Mutating a nanobody against TusC

A tyrosine on a helix is the landmark of this site on TusC, a sulfurtransferase complex subunit from Gammaproteobacteria. The site also offers a hydrophobic helical face with acidic residues at its ends. All structures and binding effects described here were predicted by computation, not measured.

Target: MKSVLYLIRRPPNTLADETTDLMLVSGVFEQPTSVLFLDDGVYQLVGLENRQSSIKALPTYGISELHVAVESLDKRGLAPDAIDVDVHLTSPEGVRKLIATHDIVLND

Starting nanobody: EVQLVESGGGLVQAGESLRLSCAASGSISNALYVGWYRQPPGKQREGVAAILSRGKAYYAESVKGRFAISKANAKNTVYLQMNSLRPEDTAVYYCKVLRPYSAYWGQGTQVTVSS

This is the structural model for those sequences.
Amino acid sequence: MKSVLYLIRRPPNTLADETTDLMLVSGVFEQPTSVLFLDDGVYQLVGLENRQSSIKALPTYGISELHVAVESLDKRGLAPDAIDVDVHLTSPEGVRKLIATHDIVLND
Amino acid sequence: EVQLVESGGGLVQAGESLRLSCAASGSISNALYVGWYRQPPGKQREGVAAILSRGKAYYAESVKGRFAISKANAKNTVYLQMNSLRPEDTAVYYCKVLRPYSAYWGQGTQVTVSS
């Protein structure tokens, strides 16, 4: 079965729930799935208790390979302890490897 | 604990329809999702259809437009309407209910589609 990487680059927005639903569905259908938050997408990982977001549900749906680009956090002054969900802090090299090693790469 | 029992499988000819039912012994209203999976002969289990907690239904590409998943919370039952059946739909069909801390699977019902 082909592996899927979701690249999440956009900040919280009115369509973010639809994108998260697609990720949850990928887990429901047992596709090997990873999620990488980068660029402005890192903002989707903070303040989750104050938003009705399904991102915290990703591991329950079988999507446990969650990553955040450390460079994107640093550039925006976001501390890792502000993140409300368990994610791998991923180096620029790790980001390149994630993109290179998945069969399908989908952008939000 | 929730028990799931599938029914409605059987032998049919290509082009015919079947409706599968999955009766749960307890409430499914709090499920994170309910879904149908199938295991074709000699192949790995694959997802067929699911209803997520927001109520939207999703389908595998191979069954879109032919199959319809539904649930009746008052009856604790999940359904799969299978139309325009094809020989490649031959499989054991399983229902699944995911709750916050546990997943429940049925024992499966055989669907065989002859040409």
């Amino acid at each position: 079965m082909k592996s899927v990487l979701y690249l999440i680059r956009r900040p919280p927005n009115t369509l973010a729930d639809e994108t998260t639903d697609l990720m949850l569905v990928s887990g429901v259908f047992e596709q090997p799935t990873s999620v990488l938050f980068l660029d402005d997408g890192v903002y989707q990982l903070v303040g989750l208790e104050n938003r009705q977001s399904s991102i915290k549900a990703l591991p329950t749906y079988g999507i446990s390979e969650l990553h955040v680009a450390v460079e994107s956090l640093d550039k925006r002054g976001l501390a890792p302890d502000a993140i409300d969900v368990d994610v791998h802090l991923t180096s620029p090299e790790g980001v390149r490897k994630l993109i290179a090693t998945h069969d399908i790469v989908l952008n939000d | 604990e929730v028990q799931l029992v599938e029914s409605g499988g059987g032998l049919v000819q290509a082009g015919e329809s079947l409706r599968l039912s999955c009766a749960a012994s307890g409430s499914i209203s709090n499920a994170l999702y309910v879904g149908w999976y199938r295991q074709p002969p000699g192949k790995q289990r694959e997802g067929v259809a699911a209803i997520l907690s927001r109520g939207k239904a999703y389908y595998a590409e191979s069954v879109k437009g032919r199959f319809a998943i539904s649930k009746a919370n008052a009856k604790n039952t999940v359904y799969l309407q299978m139309n325009s059946l094809r020989p490649e739909d031959t499989a054991v069909y399983y229902c699944k209910v995911l709750r916050p801390y546990s997943a429940y699977w049925g024992q499966g019902t055989q669907v065989t589609v002859s040409s």

Numbering runs sequentially along each chain, without an antibody scheme. At the start, the binder's L32, Y33 and L52 lay against that tyrosine, target Y61. Binder Y58 covered target V25 and F29, while binder R54 and R45 formed salt bridges with target D21 and E30, respectively. Every mutation below was in the binder, and each mutant was compared with the parent sequence, meaning the best design up to then.

The first mutant was L98→A/A103→Q in CDR3, where L98 grazed target T60 and A103 had no steady contact. It scored far above the start and became the parent sequence. The pose shifted, and both new residues packed against target Y61. Binder A50, L52 and Y58 gained target V28, D21 and L22, respectively, while the E30 salt bridge and hydrogen bonds from binder L32 and Y37 disappeared. Closer packing may have outweighed those losses, though this pair alone could not assign the credit.

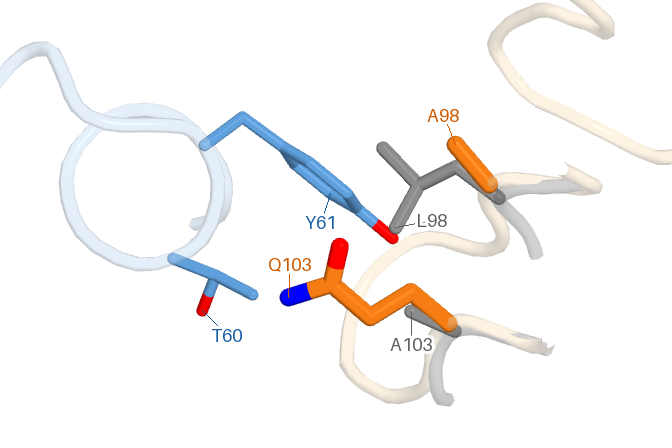
L98→A/A103→Q near target T60 and Y61, with the old binder laid onto the new pose (old side chains gray, new ones orange, target residues blue). Dashes in these pictures mark polar contacts in a single prediction; the discussion ignores those that don't recur across predictions.

Y58→N/Y101→D replaced a CDR2 ring lying on target L22, V25 and F29 and a CDR3 ring lying on target K56. The pair was inferior by the score. In a shifted pose, N58 kept V25 and F29 but missed L22, and D101 found no steady partner. Losing either ring's broad surface could have been responsible.

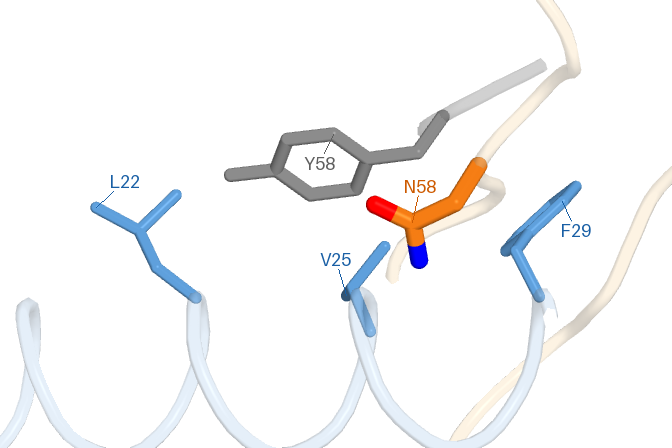
Y58→N beside target L22, V25 and F29.

L32→F changed a CDR1 leucine that rested on target Y61. It was predicted to weaken binding greatly. No reliable pose emerged, so I can only suggest that the rigid ring fitted poorly.

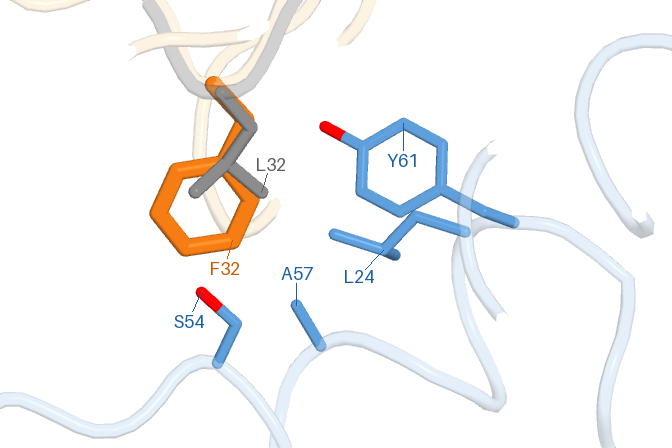
L32→F with target L24, S54, A57 and Y61.

In CDR2, L52→K altered a residue touching target D21, L24 and V25. This mutant scored far below the parent sequence and could not be placed with confidence. Despite the nearby aspartate, a charge was probably a poor match for the hydrophobic L24 and V25.

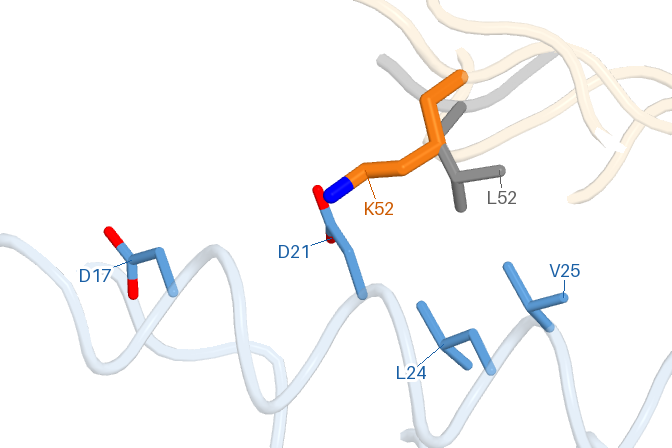
L52→K laid onto the earlier pose, with target D17, D21, L24 and V25.

Q103→S shortened the glutamine that packed against target Y61. The score was about the same, and the glutamine stayed. Serine also reached Y61, suggesting that the long amide side chain added little.

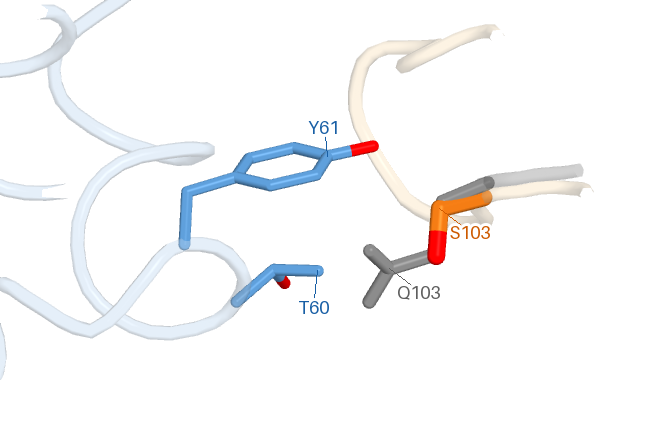
Q103→S near target T60 and Y61.

Q103→P put a ring in place of that same glutamine on target Y61. It was superior by the score, and the proline was carried forward alongside A98. P103 kept the Y61 contact, and binder Y101 gained target A57. Proline stacks well on aromatic rings and restricts the backbone, either of which may have helped.

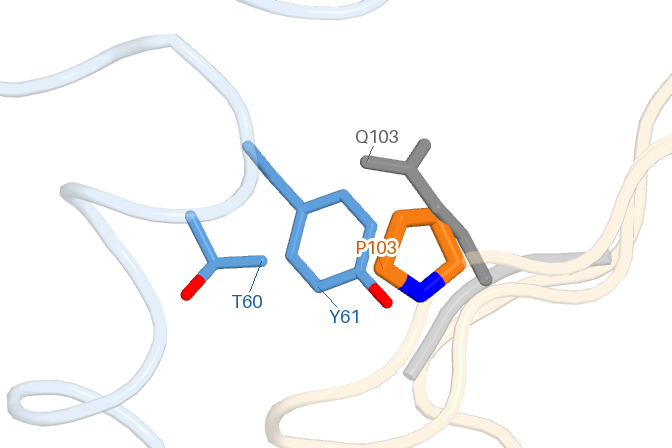
Q103→P near target T60 and Y61.

A98→L restored the original leucine where alanine sat against target Y61. The predicted result was much weaker binding. Leucine still touched Y61 and the E30 salt bridge returned, but binder K96 and R99 lost their hold on Y61, and binder L32 left target L24. The larger side chain probably kept its neighbors from closing in. This also suggested that alanine had contributed to the first mutant's gain.

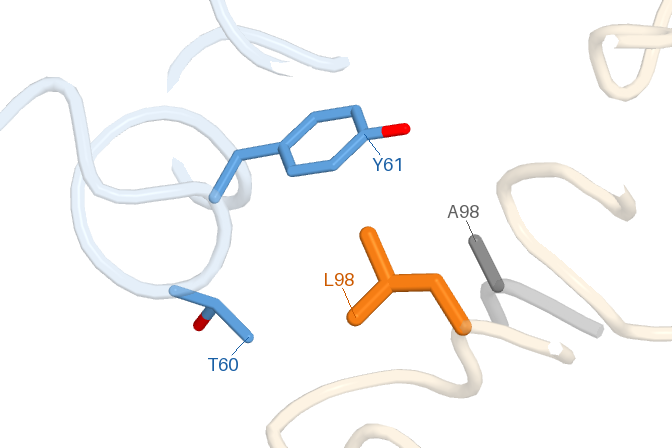
A98→L near target T60 and Y61.

Y33→W enlarged the CDR1 ring that spanned target V28 and Y61. By the score it was far inferior, and it gave no trustworthy pose. Tryptophan may have been too bulky for that space.

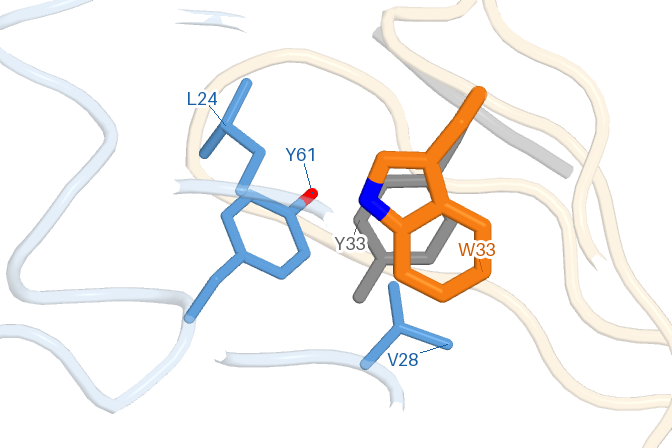
Y33→W with target L24, V28 and Y61.

Y59→D changed a CDR2 tyrosine that only brushed target F29. Predicted binding was essentially unchanged, so the parent sequence stood. Aspartate was just as marginal a contact, as expected at the rim of an interface.

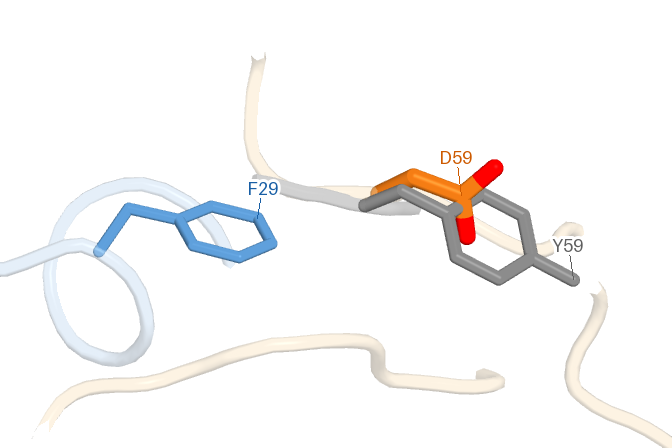
Y59→D beside target F29.

A98→V added a branch to the alanine packed on target Y61. It scored far below the parent sequence. The pose moved, valine merely skimmed target T60, and binder L32, A50 and L52 lost target L24, V28 and D21, respectively. As with leucine, extra bulk seemed to be the problem.

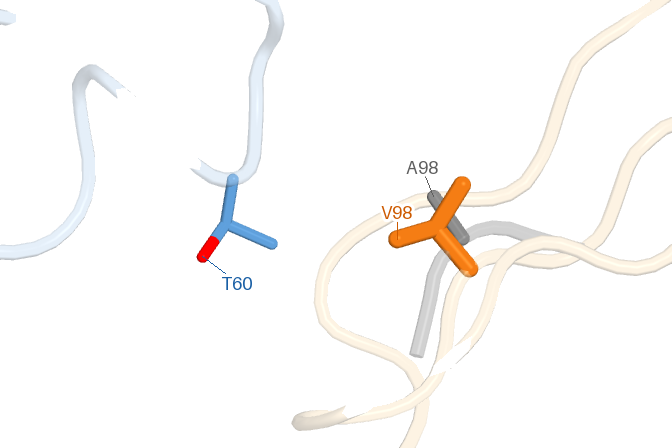
A98→V near target T60, with the old binder laid onto the new pose.

Y33→L swapped the ring between target V28 and Y61 for a smaller aliphatic group. Binding was predicted to weaken sharply. L33 retained V28 but not Y61, and binder L32 slipped off target L24. Taken with the tryptophan result, this suggested that tyrosine's size and shape suited the gap.

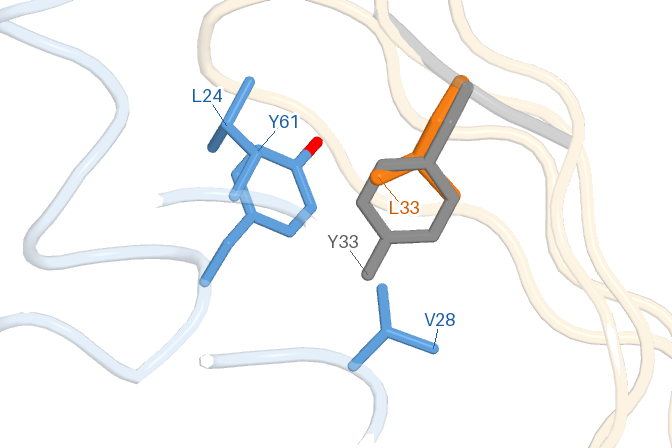
Y33→L with target L24, V28 and Y61.

Y59→F removed the hydroxyl from the tyrosine at the fringe of target F29. The mutant scored level with the parent sequence and was not kept. F59 stayed peripheral, while binder Y33 gained target L24 and binder Y101 lost target K56 and A57. Again, the side chain at 59 seemed to matter little.

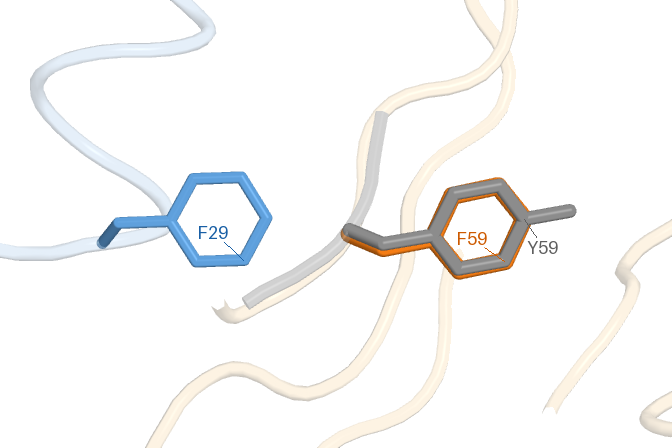
Y59→F beside target F29.

L32→Q/P103→V replaced the leucine on target L24 and Y61 together with the proline on Y61. The combination was far inferior by the score. Q32 held only Y61, V103 had no lasting contact, and binder A50, K96 and Y101 also lost contacts. A polar group beside L24 or the missing proline ring could each have hurt.

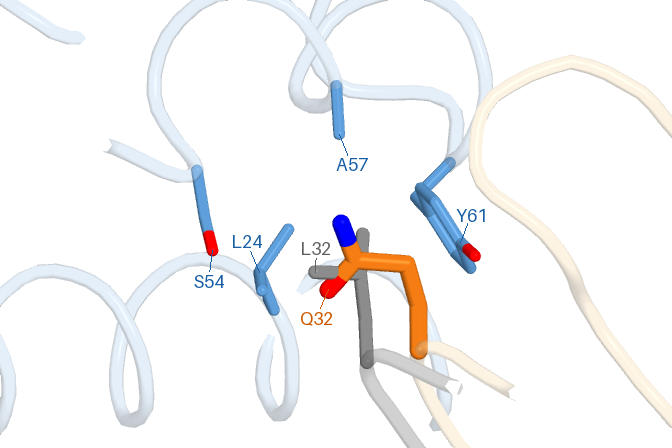
L32→Q with target L24, S54, A57 and Y61.

A98→L/R99→G changed the alanine against target Y61 and the arginine whose backbone hydrogen-bonded to it. Together they were predicted to weaken binding substantially. L98 scarcely reached target T60, G99 made no steady contact, and binder L32 lost both its partners. Leucine had already done badly alone, so the glycine's effect was unclear, beyond its failure to compensate.

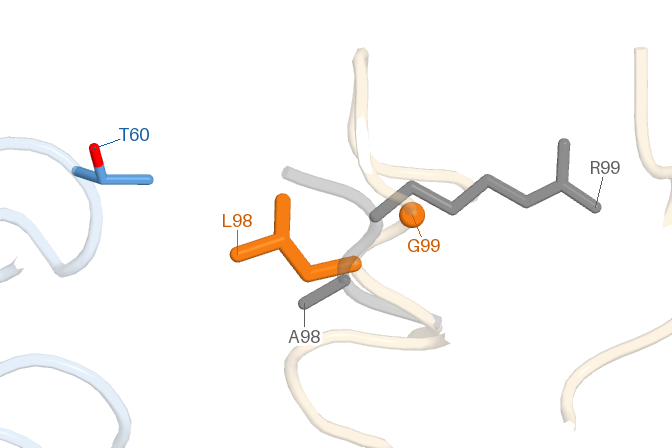
A98→L/R99→G near target T60, with the old binder laid onto the new pose.

In CDR2, R54→N/Y58→H replaced the arginine that formed salt bridges with target D17 and D21 and the tyrosine over target L22, V25 and F29. The mutant scored far below the parent sequence. The pose shifted, N54 hardly met D21, and H58 kept V25 and F29 but lost L22. Both the missing charge and the smaller ring were plausible causes.

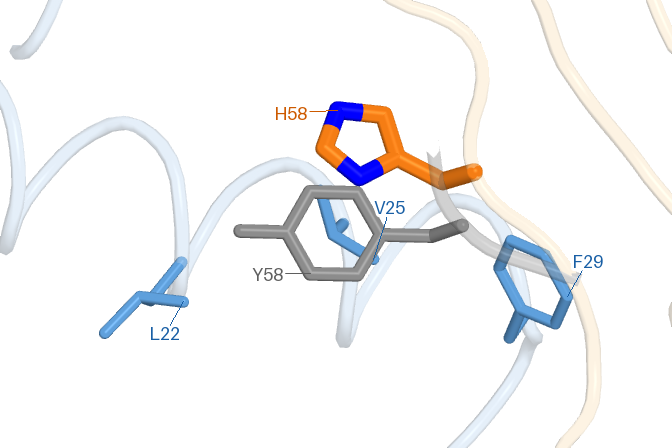
Y58→H beside target L22, V25 and F29.

K96→E reversed the charge of a CDR3 lysine lying against target Y61. It was inferior by the score. Glutamate made only glancing contact there, and binder Y101 came away from target K56 and A57. Lysine's long chain and positive charge probably suited an aromatic neighbor better.

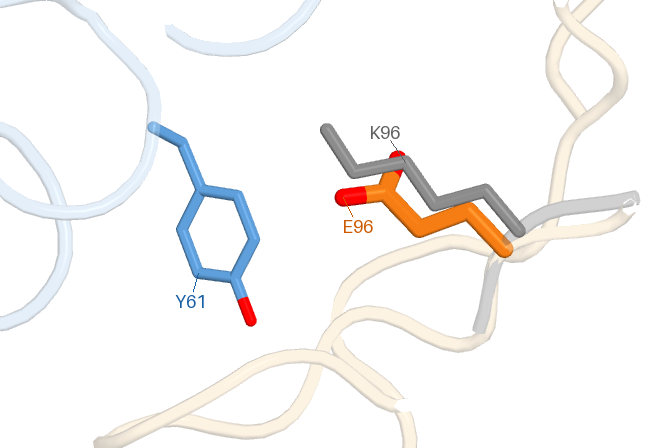
K96→E beside target Y61.

The best design overall carried just L98→A/A103→P. It scored far above the start, and its interface was predicted with confidence.

Final nanobody: EVQLVESGGGLVQAGESLRLSCAASGSISNALYVGWYRQPPGKQREGVAAILSRGKAYYAESVKGRFAISKANAKNTVYLQMNSLRPEDTAVYYCKVARPYSPYWGQGTQVTVSS

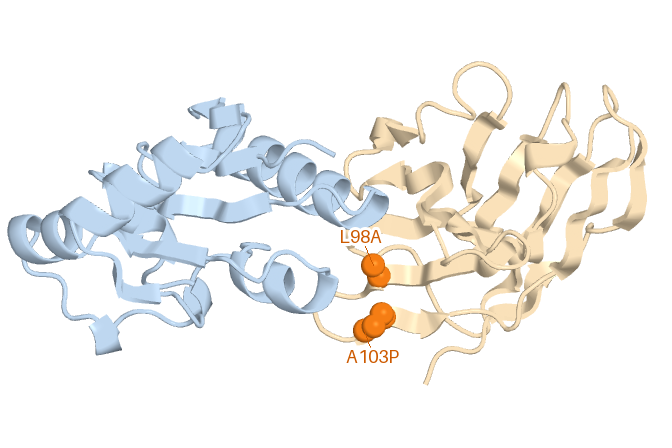
The whole final complex, with the target pale blue, the binder pale orange and the side chains that differ from the start as orange spheres.

The predictions favored a binder that closely surrounds target Y61. That meant a small alanine at binder position 98, proline at 103, lysine at 96, leucine at 32 and tyrosine at 33, with backbone hydrogen bonds from R99 and S102. Along the target's hydrophobic face, the favored design placed L52 on L24 and V25, A50 on V28, and Y58 on L22, V25 and F29, while its R54 paired with the acidic D17 and D21. The case for binder R54, Y58 and Y101 was less direct, since they were changed only in double mutants, and position 59 tolerated both replacements.

The predictions argued against more bulk at binder position 98, phenylalanine at 32, tryptophan or leucine at 33, lysine at 52 and glutamate at 96. They also gave no reason to recover the salt bridge with target E30 at the cost of packing around Y61.